User: What surface does this 74-residue minibinder cover on its target, an SRPBCC family protein from Actinomycetes?

Target: MRVQLTGHVNVPQPATDSLQLFTPRGEERWVPGWKPRFPEPAPDDTAPGTVFETTGHGETTTWVVIDRTPDRVSYARVTPGSRAGTVTVQARDTTVEVTYDLTALSAAAEPALEEFAAGYGDFLKGWEAAIAEAGLA

Starting binder: SEEKRREYREARRELYEKYMNPGFEPFDFDPETIEDDIEDLEELLEYLEKKELPDFLINFVKNVLRLARRIRDQ

Predicted starting complex, target first:
Amino acid sequence: MRVQLTGHVNVPQPATDSLQLFTPRGEERWVPGWKPRFPEPAPDDTAPGTVFETTGHGETTTWVVIDRTPDRVSYARVTPGSRAGTVTVQARDTTVEVTYDLTALSAAAEPALEEFAAGYGDFLKGWEAAIAEAGLA
Amino acid sequence: SEEKRREYREARRELYEKYMNPGFEPFDFDPETIEDDIEDLEELLEYLEKKELPDFLINFVKNVLRLARRIRDQ
């Protein structure tokens, strides 16, 4: 099972400056429980090839920065036994466009991926709300 | 209102800390605690609906609850 999900989040203008909220260290400002760990020192946390790990509820996800440009940041990620793929954040006029491209790694992981897909719009509204609550919008 | 904003923040924090992986992704429920988790999610949903908090949060809790029930019933 593979899903490709695209939606938008309203962000402070210019949207290219707001990309800093969607970096490993930027997400610490608004994502509860987000604590990126860098196996190697990463003074620029979005340099392509940078590796970091996040943990939640007994799952560890490994991330690799694929690309960082003035208007885009993208990551590969794997949560072993569950799901793997890419996350891309692209600055658009007044929004960022967020694309999750995920493949289930087991049949047991498919229900969670289906519900993620069904709720993707509300998931991104949750991002927008969390950014606002942190005083960043 | 200030009370409504507090209620919203408390509900959002509970949802994110207890029932989500970082980045707001649904997590895999533990079979040993899943019945208690479902009861807690049902109470949270009733609270959100009673307080008329934003629809996206209500819908998100509904999605998480639907996932938990699918896992329990598999």

Model: It covers a helical stretch of the target from P111 to E133, plus nearby loops and strands bearing P32, H57, R77 and R83. All structures and outcomes here are a model's predictions, plausible but not measured.

User: Could the binder mutations R9N/N63Y give a tighter hold?

Model: Binder R9 rests against target E133, and binder N63 grazes target E115, A118 and G119. The predicted hold is looser. The variant has no reliable pose to show why.

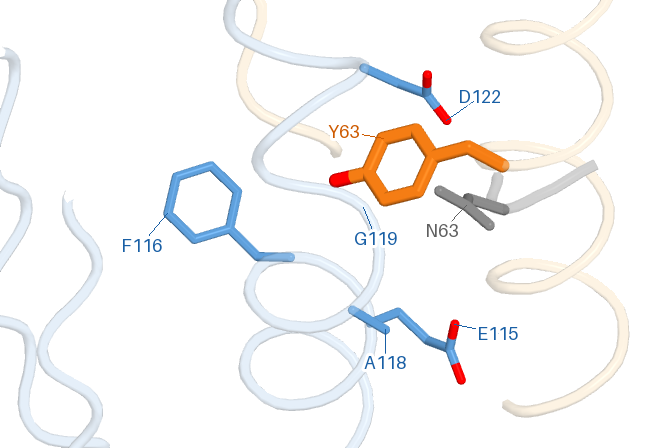
N63Y near target E115, G119 and D122, with the old side chain gray, the new one orange and target residues blue. Here and below, any dashes link polar atoms that lie close in one sampled model; some don't hold up in repeat predictions, and the text doesn't count them.

User: I'm considering ordering D28E/N59S. Is it predicted to bind better or worse than the start?

Model: Binder D28 and N59 only brush target E59 and D122, respectively. Predicted binding is far worse. No dependable pose emerges, and such faint contacts don't explain the drop.

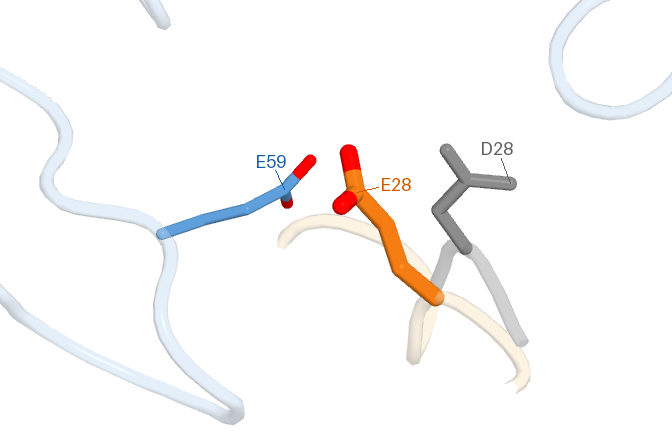
D28E overlaid on the earlier pose, beside target E59.

User: How does binding shift, if at all, with R12K/N21H/F56D?

Model: Binder R12 meets target E133, binder N21 hydrogen-bonds to target E59, and binder F56 lies across target D122, K125, G126 and A129. Computed binding shifts downward, with an uncertain pose. An aspartate near target D122 may be repelled, though its effect isn't isolated.

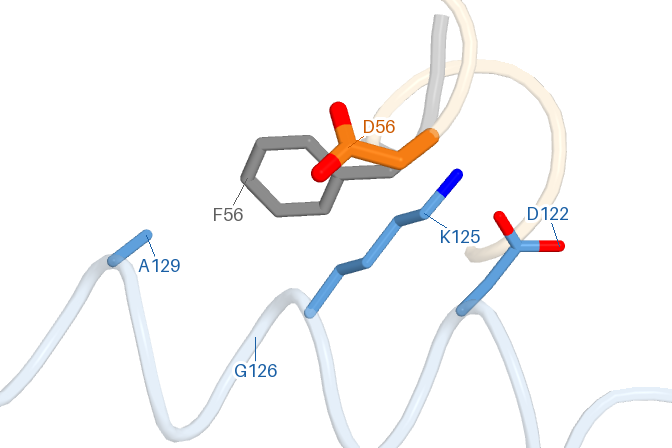
F56D overlaid on the earlier pose, with target D122, K125, G126 and A129.

User: Could N21T/F24G tighten the hold?

Model: Binder N21 contacts target H57 and E59, while binder F24 nestles against target W30, V31, F123 and W127. The modelled hold stays similar, so the start remains the current lead. Both new residues only skim the target, but a new backbone hydrogen bond from binder E17 to target H57 may compensate.

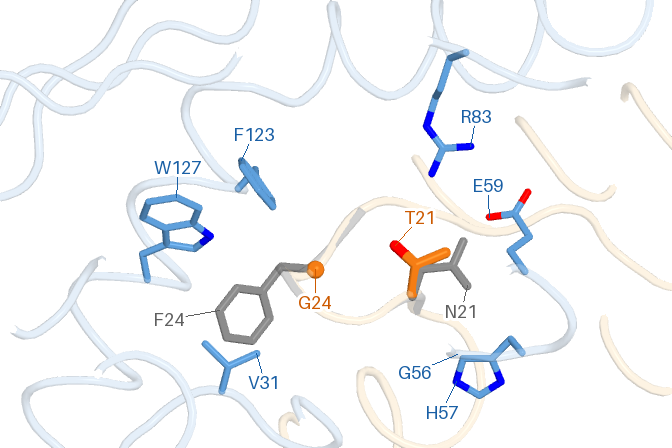
N21T/F24G among target H57, E59, F123 and W127.

User: Is F27A/F60Q expected to bind better or worse than the current lead?

Model: Binder F27, in the loop, touches target H57, and binder F60, in helix 3, touches target F123. Predicted binding is far better, making this the current lead. Binder A27 still reaches target H57, while binder Q60 meets target D122. A polar amide may suit that acidic neighbor, but either mutation could be responsible.

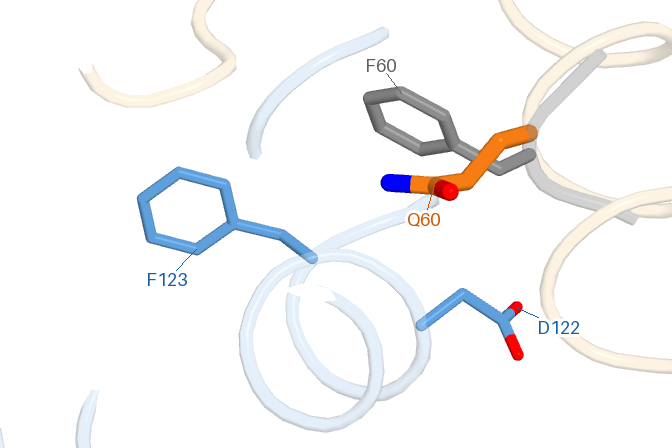
F60Q beside target D122 and F123.

User: Can you tell me how binding shifts with N21Q/D28P?

Model: Binder N21 now touches target G56 and hydrogen-bonds to target E59, while binder D28 has no lasting contact. Binding is expected to shift upward, and both mutations carry forward. Binder Q21 keeps that bond and adds one to the backbone of target G56, and binder P28 rests on target H57 and E59. Longer reach and a stiffer loop may both help.

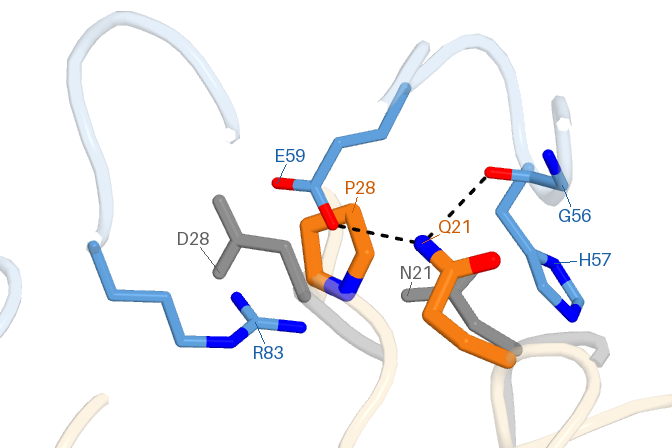
N21Q/D28P with target G56, H57 and E59.

User: Could N63E/R70V give a firmer grip?

Model: Binder N63 hydrogen-bonds to the backbone of target E115, and binder R70 forms salt bridges with target E114 and E115. The predicted grip is far looser. The pose is unresolved, but adding an acid and removing a base plausibly clashes with this acidic patch.

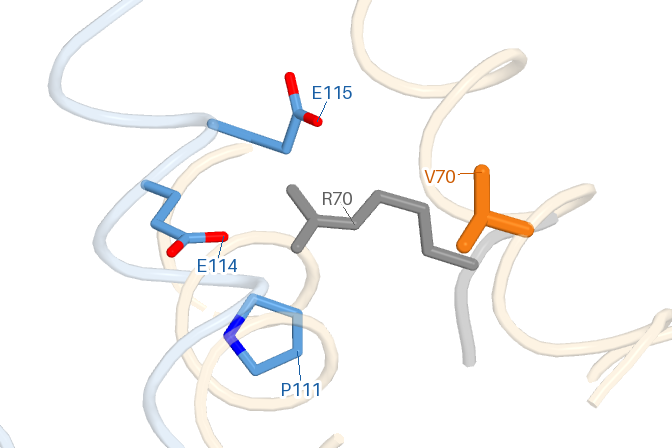
R70V overlaid on the earlier pose, near target P111, E114 and E115.

User: Before I order N59Y/Q60N/L67A, is it predicted to be a better or worse binder?

Model: Binder N59 and Q60 sit against target D122, and binder L67 covers target P111, A112 and E115. Computed binding drops sharply. Binder Y59 and N60 still meet target D122, but binder A67 retains only target E115. Lost nonpolar packing may contribute.

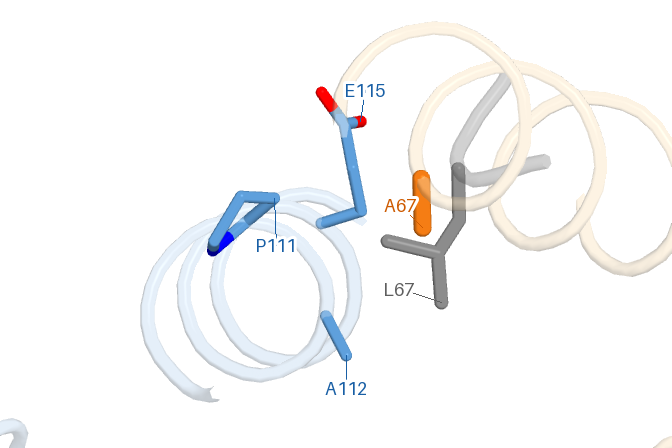
L67A beside target P111, A112 and E115.

User: What happens to binding with R12Y/E25D/N63R?

Model: Binder R12 and N63 contact target E133 and E115, respectively. Binder E25 pairs with target R77 and R83 and leans on target Y100 and F116. Predicted binding falls steeply. Binder D25 keeps the salt bridges but loses the packing, perhaps because it is shorter. Binder Y12 moves to target G126 and A130, and binder R63 to target A118, G119 and D122, so the cause may be shared.

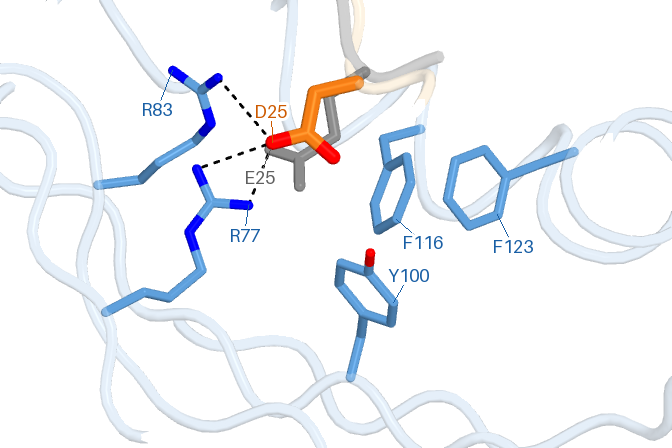
E25D with target R77, R83, Y100 and F116.

User: Might R9N/N59Y/Q60Y hold the target more tightly?

Model: Binder R9 forms a salt bridge with target E133. Binder N59 and Q60 touch target D122, the glutamine bonding to its backbone. The modelled hold is much looser. Both tyrosines reach target D122, but the salt bridge and backbone bond vanish, as does binder N63's bond to target E115. Added bulk seems a poor trade for these polar links.

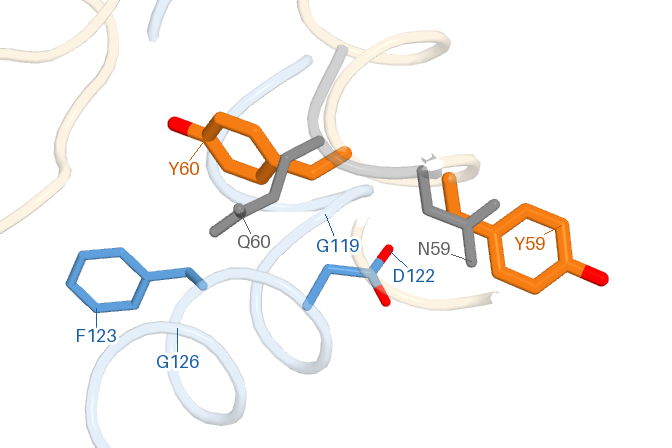
N59Y/Q60Y near target D122 and F123.

User: If I order F24G/P26M/A27D, should I expect better or worse binding?

Model: Binder F24 lies against target P32, F123, W127 and A130, binder P26 against target F116, and binder A27 against target H57. Predicted binding improves, and this becomes the current lead. Binder M26 spans target A112, E115 and F116, and binder D27 hydrogen-bonds to target H57. These gains may outweigh the lost ring, since binder G24 hardly reaches the target.

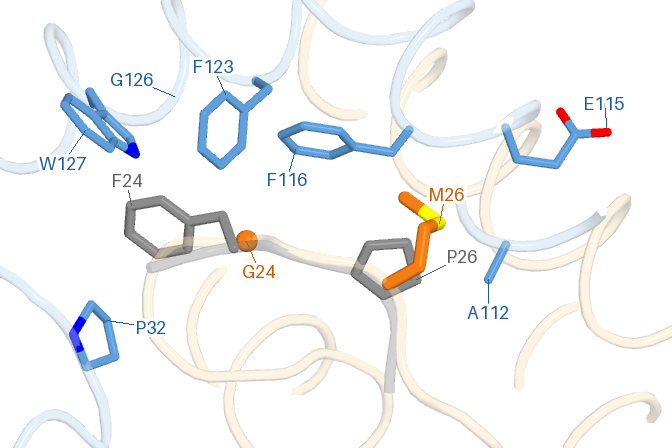
F24G/P26M among target A112, F116, F123 and W127.

User: Does binding shift with R12I/M26P/F56S?

Model: Binder R12 touches target E133, binder M26 has the contacts just described, and binder F56 covers the target helix from D122 to A129. Computed binding shifts downward. Binder I12 meets target A130 and E133, but binder P26 loses target E115 and binder S56 makes only glancing contact. Reduced packing is a likely cause.

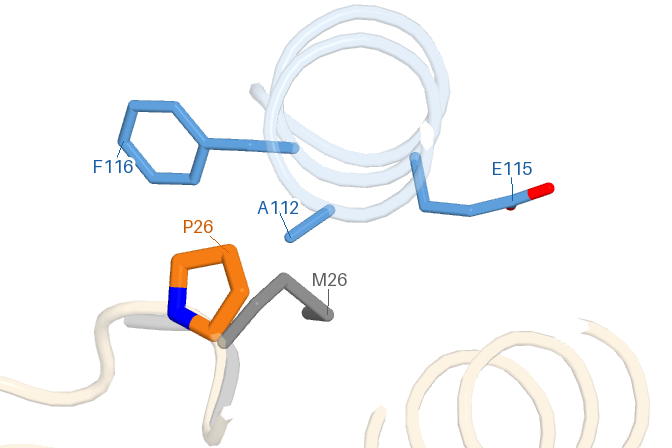
M26P beside target A112, E115 and F116.

User: Could R9H/G24F strengthen the hold?

Model: Binder R9 pairs with target E133, and binder G24 grazes target F123. The predicted hold is far weaker. Binder H9 swaps the salt bridge for a hydrogen bond, and binder F24 touches target W127. The lost charge may matter, or the ring may fit this loop poorly.

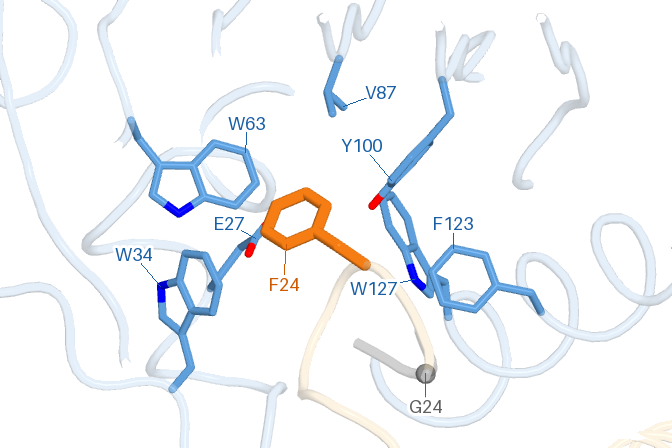
G24F near target W34, F123 and W127, with the old binder overlaid on the new pose.

User: Is K18I/R66L/L67F expected to be better or worse than the current lead?

Model: Binder K18 brushes target H57, binder R66 forms a salt bridge with target E115, and binder L67 sits on target P111, A112 and E115. Modelled binding is far worse. The new residues keep the same neighbors, but the salt bridge goes and binder M26 loses target F116. Either loss could contribute.

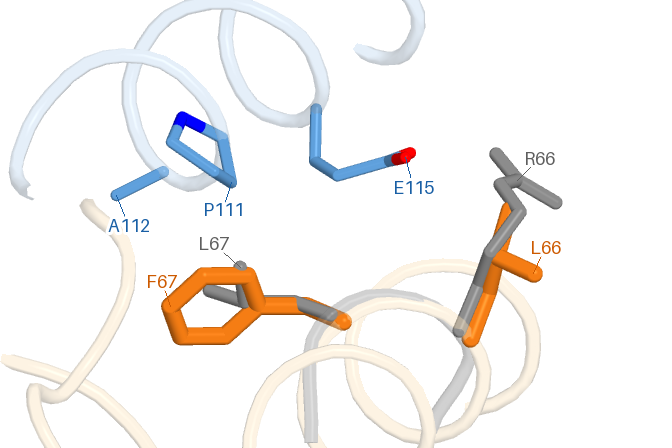
R66L/L67F with target P111, A112 and E115.

User: How does binding move, if at all, with Y16E/Q74V?

Model: Binder Y16 and Q74 only skim target G126 and P111, respectively. Predicted binding stays about level, and the current lead stands. Binder E16 brushes target P32, binder V74 has no steady partner, and binder R12 gains a salt bridge to target E133. Both mutated sites seem peripheral in this pose.

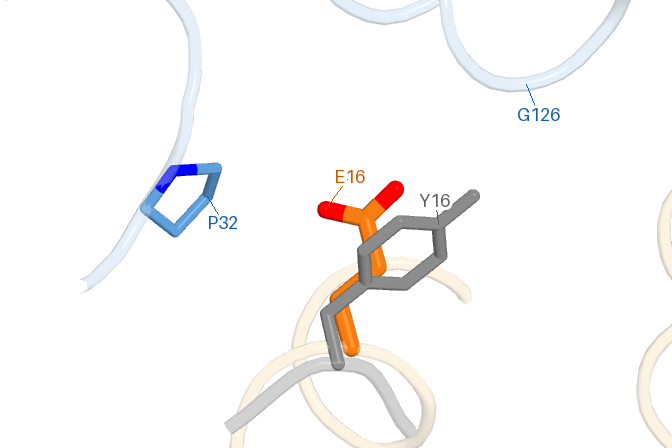
Y16E near target P32 and G126.

User: Could M26E/N63K make the hold tighter?

Model: Binder M26 rests on target A112, E115 and F116, and binder N63 hydrogen-bonds to target E115. The computed hold is far looser, with no trustworthy pose. Charge may be unwelcome at methionine's partly nonpolar site, and lysine may not reproduce asparagine's bonds.

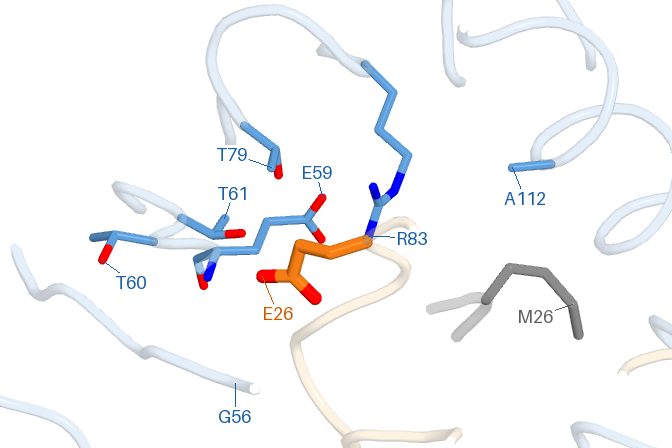
M26E overlaid on the earlier pose, with target E59, R83 and A112.

User: I'm weighing Q21N/E25F/L44F. Is it predicted to bind better or worse?

Model: Binder Q21 bonds to the backbone of target G56, binder E25 pairs with target R77 and R83, and binder L44, in helix 2, has no stable target contact. Predicted binding drops greatly. Binder N21 loses the bond, binder F25 trades its salt bridges for packing around target A112 and F116, and binder F44 stays off the interface. The missing polar links probably matter.

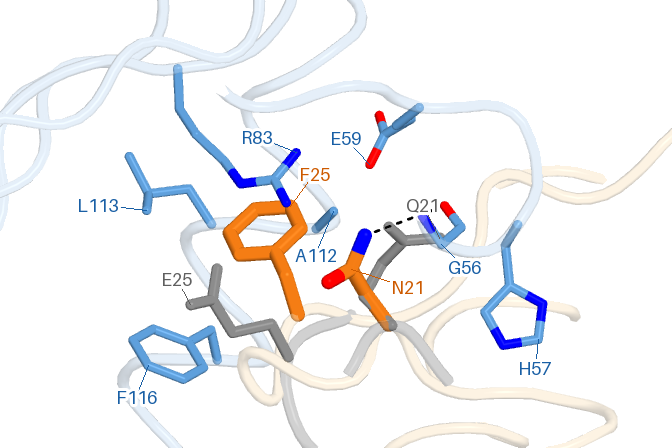
Q21N/E25F among target G56, R83, A112 and F116.

User: Which way, if any, does R12T/Y16F shift binding?

Model: Binder R12 leans on target E133, and binder Y16 just reaches target G126. Modelled binding shifts far downward. Binder T12 loses contact, while binder F16 settles among target V31, P32, G126, W127 and A130. The pose moves and binder Q21 leaves target G56 and E59, which may cost more than the new packing returns.

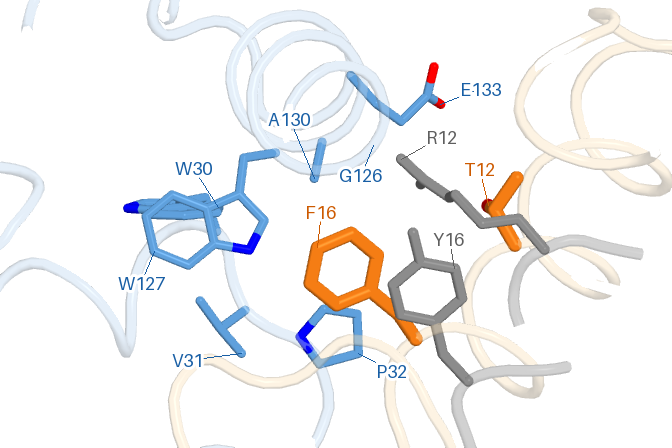
R12T/Y16F with target P32, W127, A130 and E133.

User: Could M26P/F56S give a tighter hold?

Model: Binder M26 lies by target A112, E115 and F116, and binder F56 along target D122 to A129. The predicted hold is far looser, and the pose is uncertain. As with the smaller drop for R12I/M26P/F56S, lost packing is plausible, but neither variant separates these two mutations.

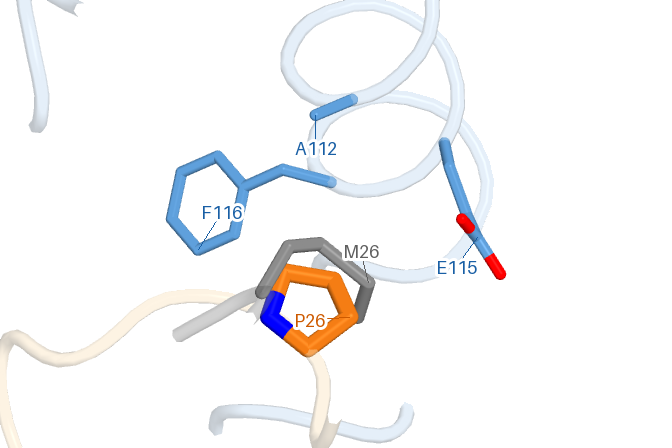
M26P near target A112, E115 and F116.

User: Which design comes out best overall?

Model: The one carrying N21Q/F24G/P26M/F27D/D28P/F60Q, which has a confidently modelled interface and is predicted to bind far better than the start.

Final binder: SEEKRREYREARRELYEKYMQPGGEMDPFDPETIEDDIEDLEELLEYLEKKELPDFLINQVKNVLRLARRIRDQ

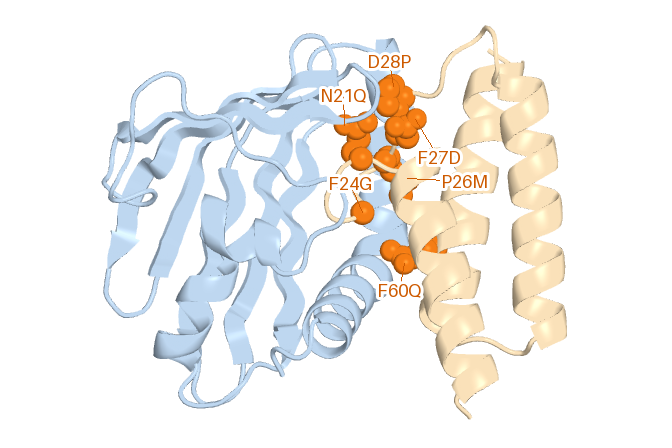
The final complex, with the target pale blue, the binder pale orange and side chains that differ from the start as orange spheres.

User: What does this target want from a binder?

Model: The mutations come in groups, so individual preferences are inferences. In the binder's loop, the predictions favor glutamine at 21 reaching target G56, glutamate at 25 pairing with target R77 and R83, and methionine at 26 against target F116. Aspartate at 27 and proline at 28 suit target H57 and E59, and glycine suffices at 24.

On the binder's helices, they favor nonpolar F56 and L67 for packing, amides at 59, 60 and 63 facing target D122 and E115, and arginines at 9, 66 and 70 for target E133, E115 and E114. They disfavor variants that remove those salt bridges, shrink binder F56 or L67, or put charge at binder 26 or 63. Extra aromatic contact is not predicted to make up for lost polar links.